The target is a hydrolase of the HAD-IA family from Pseudomonadota. Its sequence is: MNEAVRRWGGRFGKRERKQVSHDELSRRPGQRQHRCRALLFDMDGTLVQSGGNVEDIWRAWCERVGVSAQAVLSICHGMRSHEVLQRVAPQLDPEPELLWLETMELRHMEGVAEVAGAGALLHGLAGLPWALVTSASTAVARRRMALCGLPMPEVLVSSDHVRHGKPDPEPYLRAAQLLGVPAADCLAFEDAEAGIASALVAGCAVIRLGAADPAPDARLLAQLPDWRHTGAARAEGGAAPLLFRY

The binder is a helical miniprotein of 64 residues, which starts as: SSATEKFISKSESYYSNGEYDELVKRLEKFPLDDLRIAHDLVVGQIENPNVIELIEDYQERRAQ

The site lies mainly along one helix of the target. There P96, L98, L99, W100, T103 and L106 form a largely nonpolar surface, bordered by the acidic D93, E95, E102 and D160 and the basic R64 and R107. All structures and effects on binding described here come from calculation, not experiment. Each mutant is built on the running best, initially the starting design, and compared with it; only changes that bring a predicted gain are carried forward.

The first mutant combines K10→L and F30→V and gives a predicted loss. In the binder's first helix, K10 forms a salt bridge with target E95, while the loop residue F30 rests on target P96 and L99. Leucine removes the charge and valine shortens the nonpolar reach, so either could be responsible. The mutant cannot be placed reliably on the target, leaving its new contacts unknown.

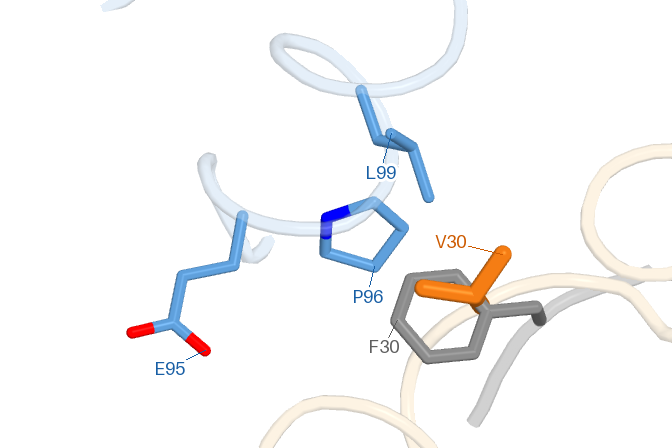
The F30→V change near target E95, P96 and L99, with the old side chain in gray, the new one in orange and target residues in blue. In every panel, a dashed line is a polar contact in that particular model; some don't hold up in repeat predictions, and the text doesn't count them.

With D34→W and I37→T, both in the third helix, predicted binding is about unchanged. D34 pairs with target R64 and touches W100; tryptophan gives up the salt bridge but lies against target L99, W100 and T103, hydrogen bonding to the last. Threonine trades the packing of I37 against target T103 and R107 for a backbone hydrogen bond to R107, and binder A38 loses touch with target L99. The added and lost contacts may cancel.

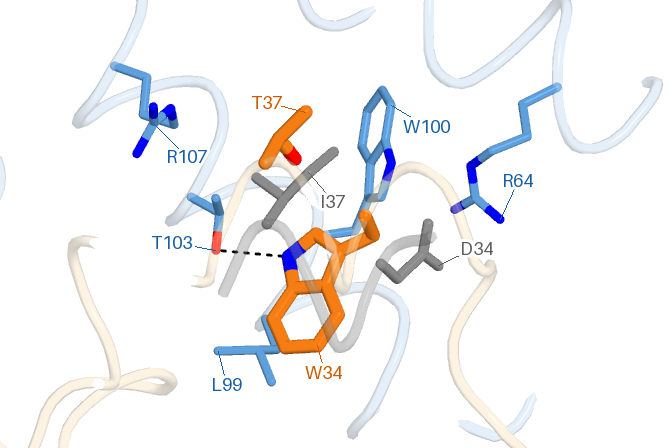
D34→W and I37→T beside target R64, L99, W100, T103 and R107.

The pair S2→R and L41→Q brings a predicted loss. The backbone of S2 hydrogen bonds to target D160, and L41 sits against target T103 and L106. No dependable arrangement emerges for the mutant. Polar glutamine may suit that patch poorly, but its effect cannot be separated from that of the bulky arginine.

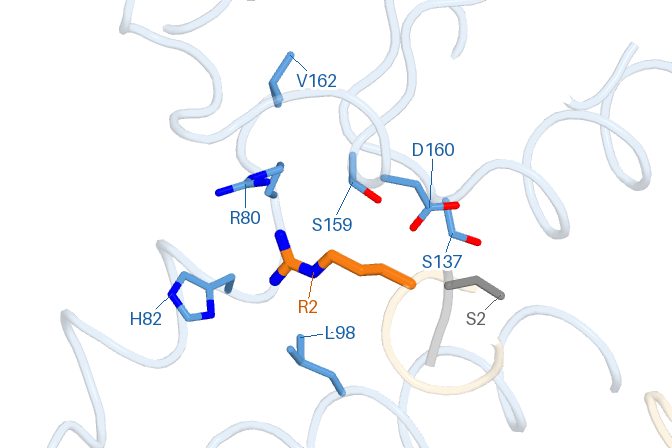
S2→R among target residues including R80, H82, S137 and D160.

On its own, I37→E produces a predicted loss. Although glutamate might seem a natural partner for target R107, the mutant has no settled placement. Isoleucine contacts both T103 and R107 of the target, and since an arginine has a long hydrocarbon stem, this spot may reward nonpolar packing more than charge.

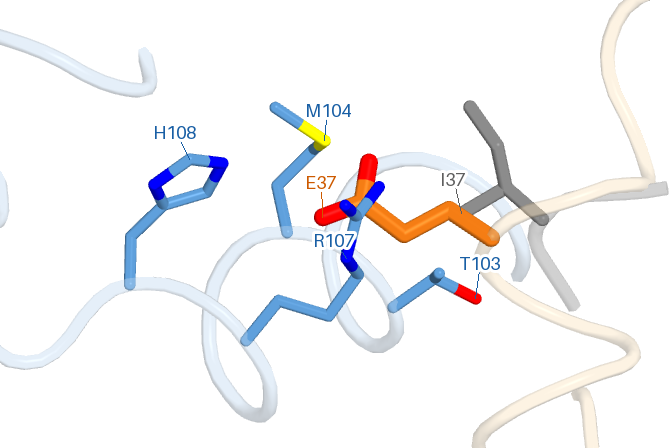
I37→E, overlaid on the earlier design's pose, near target T103, M104, R107 and H108.

Changing K6→L in the first helix leads to a predicted loss. K6 has no persistent partner on the target, and the mutant's position is uncertain, so the contacts do not explain this result.

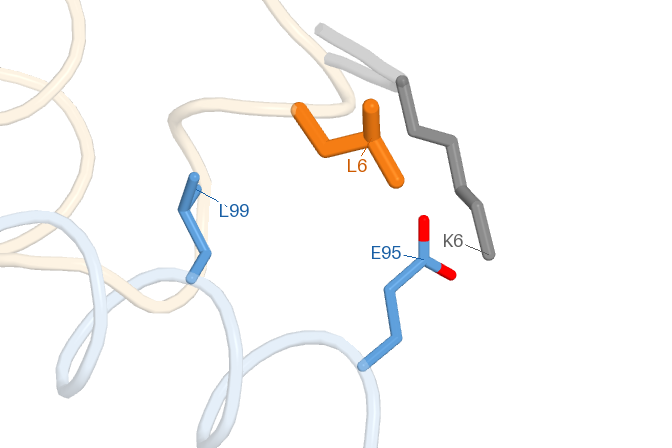
K6→L, superimposed on the earlier design's pose, with target E95 and L99.

For K29→M, in the second helix, the outcome is a predicted loss. K29 forms salt bridges with target D93 and E95. Methionine has a similar length but no charge, which suggests that the charge is what matters, though the mutant's own contacts are unresolved.

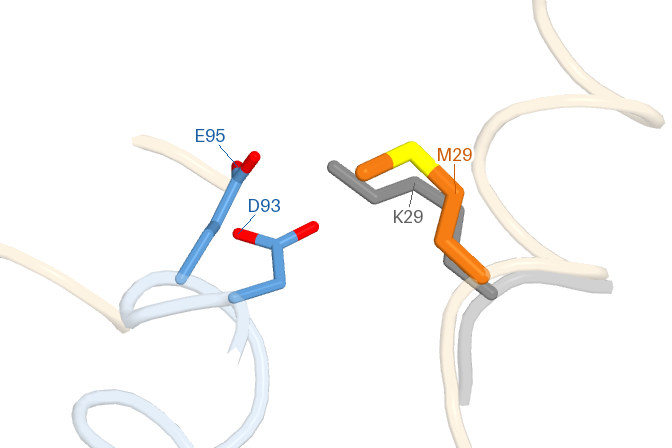
K29→M next to target D93 and E95.

Together, D34→R and L41→D give a predicted loss. Arginine puts a positive charge where D34 pairs with target R64, and aspartate puts a negative one where L41 meets target T103 and L106. Both are plausibly unfavorable, but the complex is too uncertain to show how either behaves.

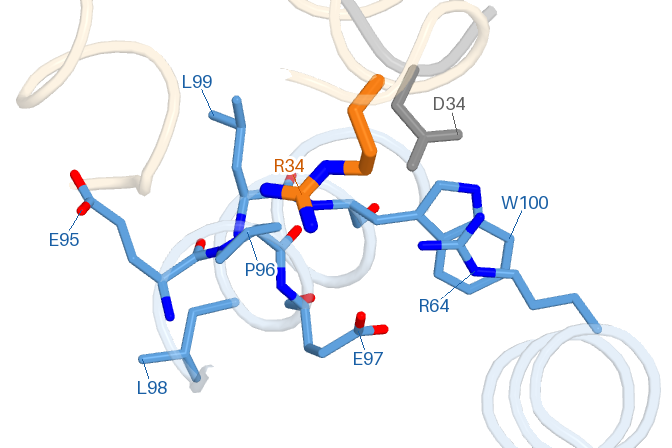
D34→R, overlaid on the earlier design's pose, with target R64 and the stretch from E95 to W100.

The change R26→K results in a predicted loss. From the second helix, R26 makes a salt bridge to target E95. Lysine keeps the charge, yet the mutant finds no convincing fit, so arginine's longer reach and broader hydrogen-bonding group may matter too.

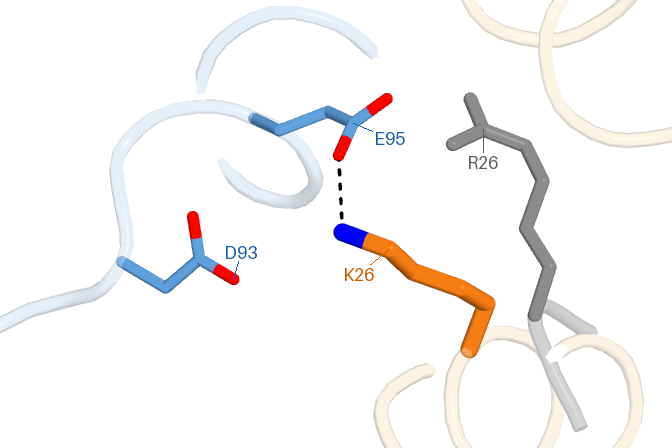
R26→K facing target D93 and E95.

A mutant carrying F7→V and D34→N shows a predicted loss. F7 lies against target L99, which the smaller valine may not reach, and neutral asparagine cannot keep the salt bridge from D34 to target R64. The new contacts are undetermined, and neither change can be singled out.

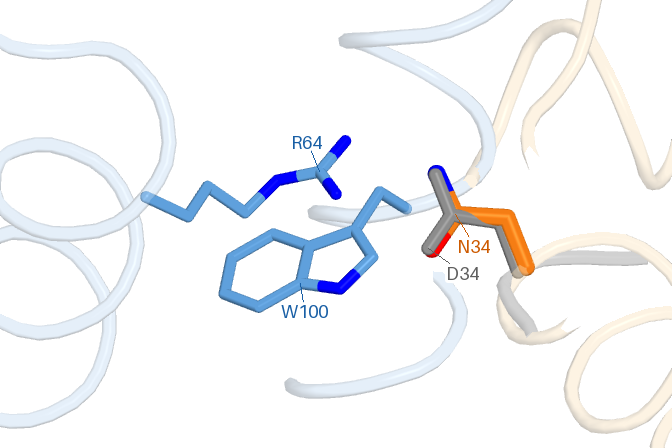
D34→N, superimposed on the earlier design's pose, beside target R64 and W100.

Made alone, F30→V gives a predicted loss. This change is therefore harmful even without K10→L. The mutant has no reliable placement, but a likely reason is that valine cannot span target P96 and L99 as the aromatic ring does.

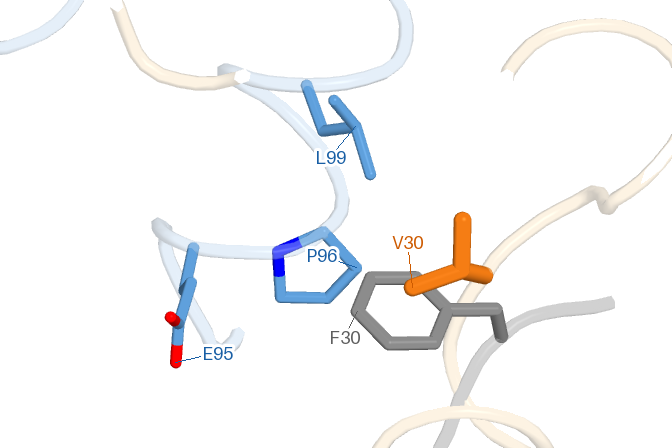
F30→V with target E95, P96 and L99.

Combining S1→A and Q59→I yields a large predicted gain, and this mutant becomes the running best. Binder residue 1 only grazes target D160 as either serine or alanine, and residue 59, in the fourth helix, has no lasting target contact before or after. The contacts do not account for the gain, and neither change can take the credit alone.

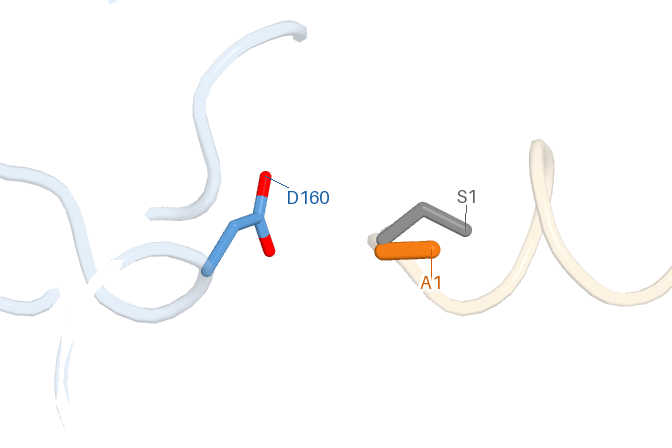
S1→A near target D160.

The changes S2→D and A38→S lead to a predicted loss. In the running best, S2 hydrogen bonds to target E102 and, through its backbone, to D160. Aspartate keeps the backbone bond and adds contacts with target S137, T138 and A139, but sets its negative charge near both acids. Serine at binder position 38 still touches target L99 and adds a hydrogen bond to T103. Charge repulsion may outweigh these additions, although the serine could also carry a cost.

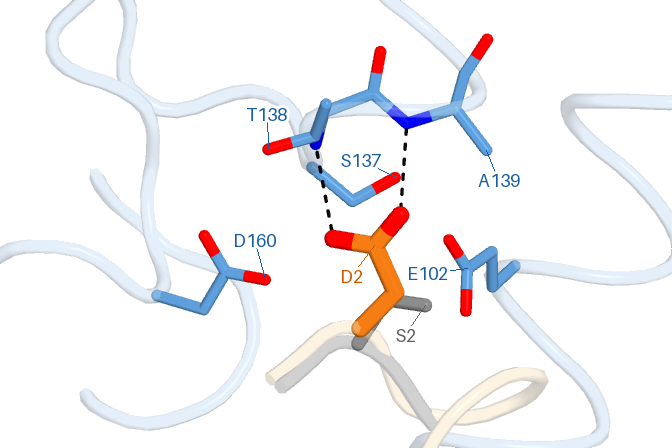
S2→D among target E102, S137, T138, A139 and D160.

Introducing K29→F with A38→Y causes a large predicted loss. Phenylalanine cannot form the salt bridges from K29 to target D93 and E95, and tyrosine may be too large for the space where A38 meets target L99. Both explanations are inferences, since the mutant adopts no well-defined position.

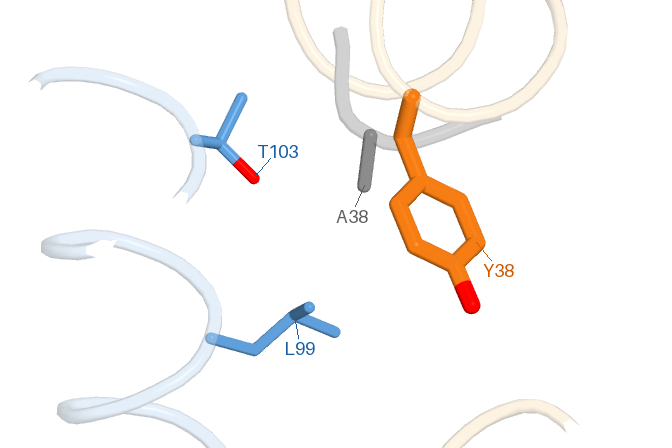
A38→Y beside target L99 and T103.

The single change F7→Y brings a large predicted gain and joins the running best. Both rings lie against target L99, and the added hydroxyl has no evident partner; elsewhere, binder I37 loses its contact with target T103. Tyrosine may suit a partly exposed edge of the interface, but the contacts alone do not explain the improvement.

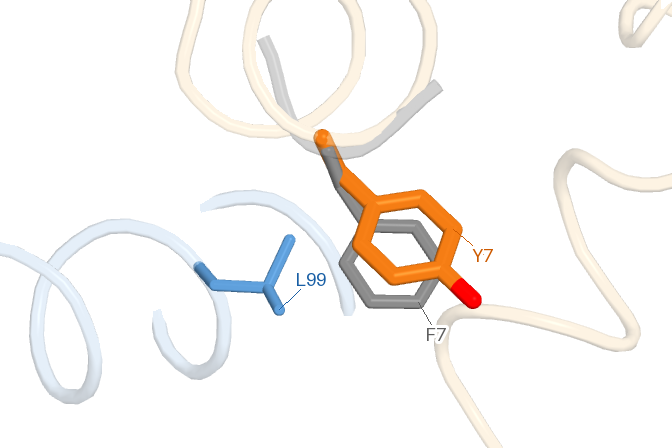
F7→Y against target L99.

With K29→R and F30→G, the result is a large predicted loss. Arginine keeps the charge that K29 offers target D93 and E95, whereas glycine removes the ring now covering target E95, P96 and L99 and may loosen the loop. The mutant cannot be positioned with confidence. Glycine is the likelier cause in view of F30→V, although the pair does not isolate it.

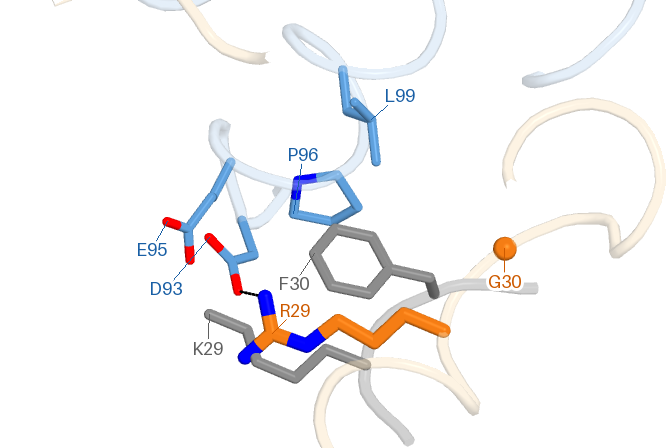
K29→R and F30→G near target D93, E95, P96 and L99.

Pairing A1→M with D34→L gives a predicted gain, and both enter the running best. Methionine, like alanine, only brushes target D160. Leucine gives up the salt bridge to target R64 but keeps the contact with W100 and extends to P96 and L99. Meanwhile binder D33 takes over the pairing with target R64, and binder I37 regains target T103. Wider nonpolar contact with a salt bridge preserved is a plausible explanation, though methionine may also contribute.

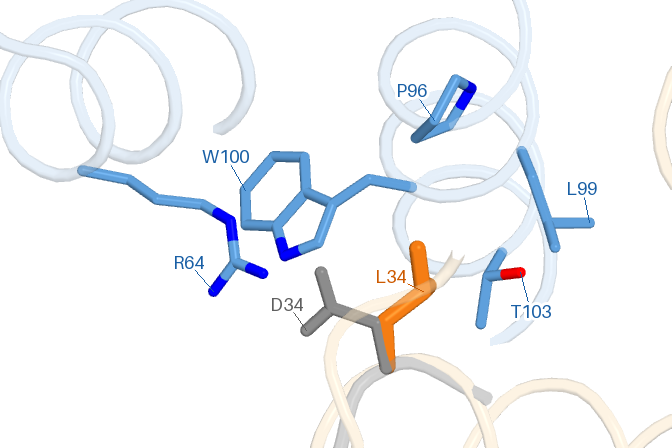
D34→L among target R64, P96, L99, W100 and T103.

The best design overall carries S1→M, F7→Y, D34→L and Q59→I. It has a confidently modelled interface and shows a large predicted gain over the start. Its sequence is: MSATEKYISKSESYYSNGEYDELVKRLEKFPLDLLRIAHDLVVGQIENPNVIELIEDYIERRAQ

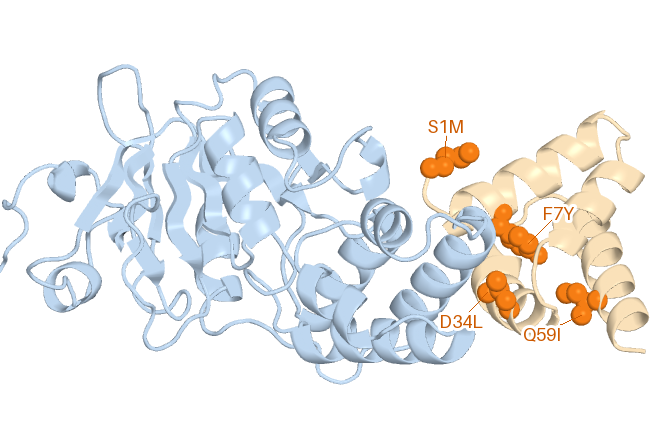
The whole final complex, with the target in pale blue, the binder in pale orange and the side chains that differ from the start as orange spheres.

Against this target, the predictions favor a nonpolar binder face along the helix from P96 to R107. That face has aromatic rings at binder positions 7 and 30, with tyrosine preferred at 7, aliphatic side chains at 34, 37 and 41, and probably a small residue at 38. At the rim, binder R26 and K29 supply positive charge to the acidic patch of target D93 and E95, binder D33 pairs with target R64, and binder residues 2 to 4 hydrogen bond to target E102, with S2 also reaching D160. Binder M1, K6 and I59 are worth retaining, though their contacts do not show why.

The predictions disfavor shrinking binder F30, neutralizing K29, exchanging R26 for lysine and placing glutamate at 37. Less certainly, because the evidence comes from paired changes, they also argue against a charge at binder position 2, a bulky side chain at 38 and a polar one at 41.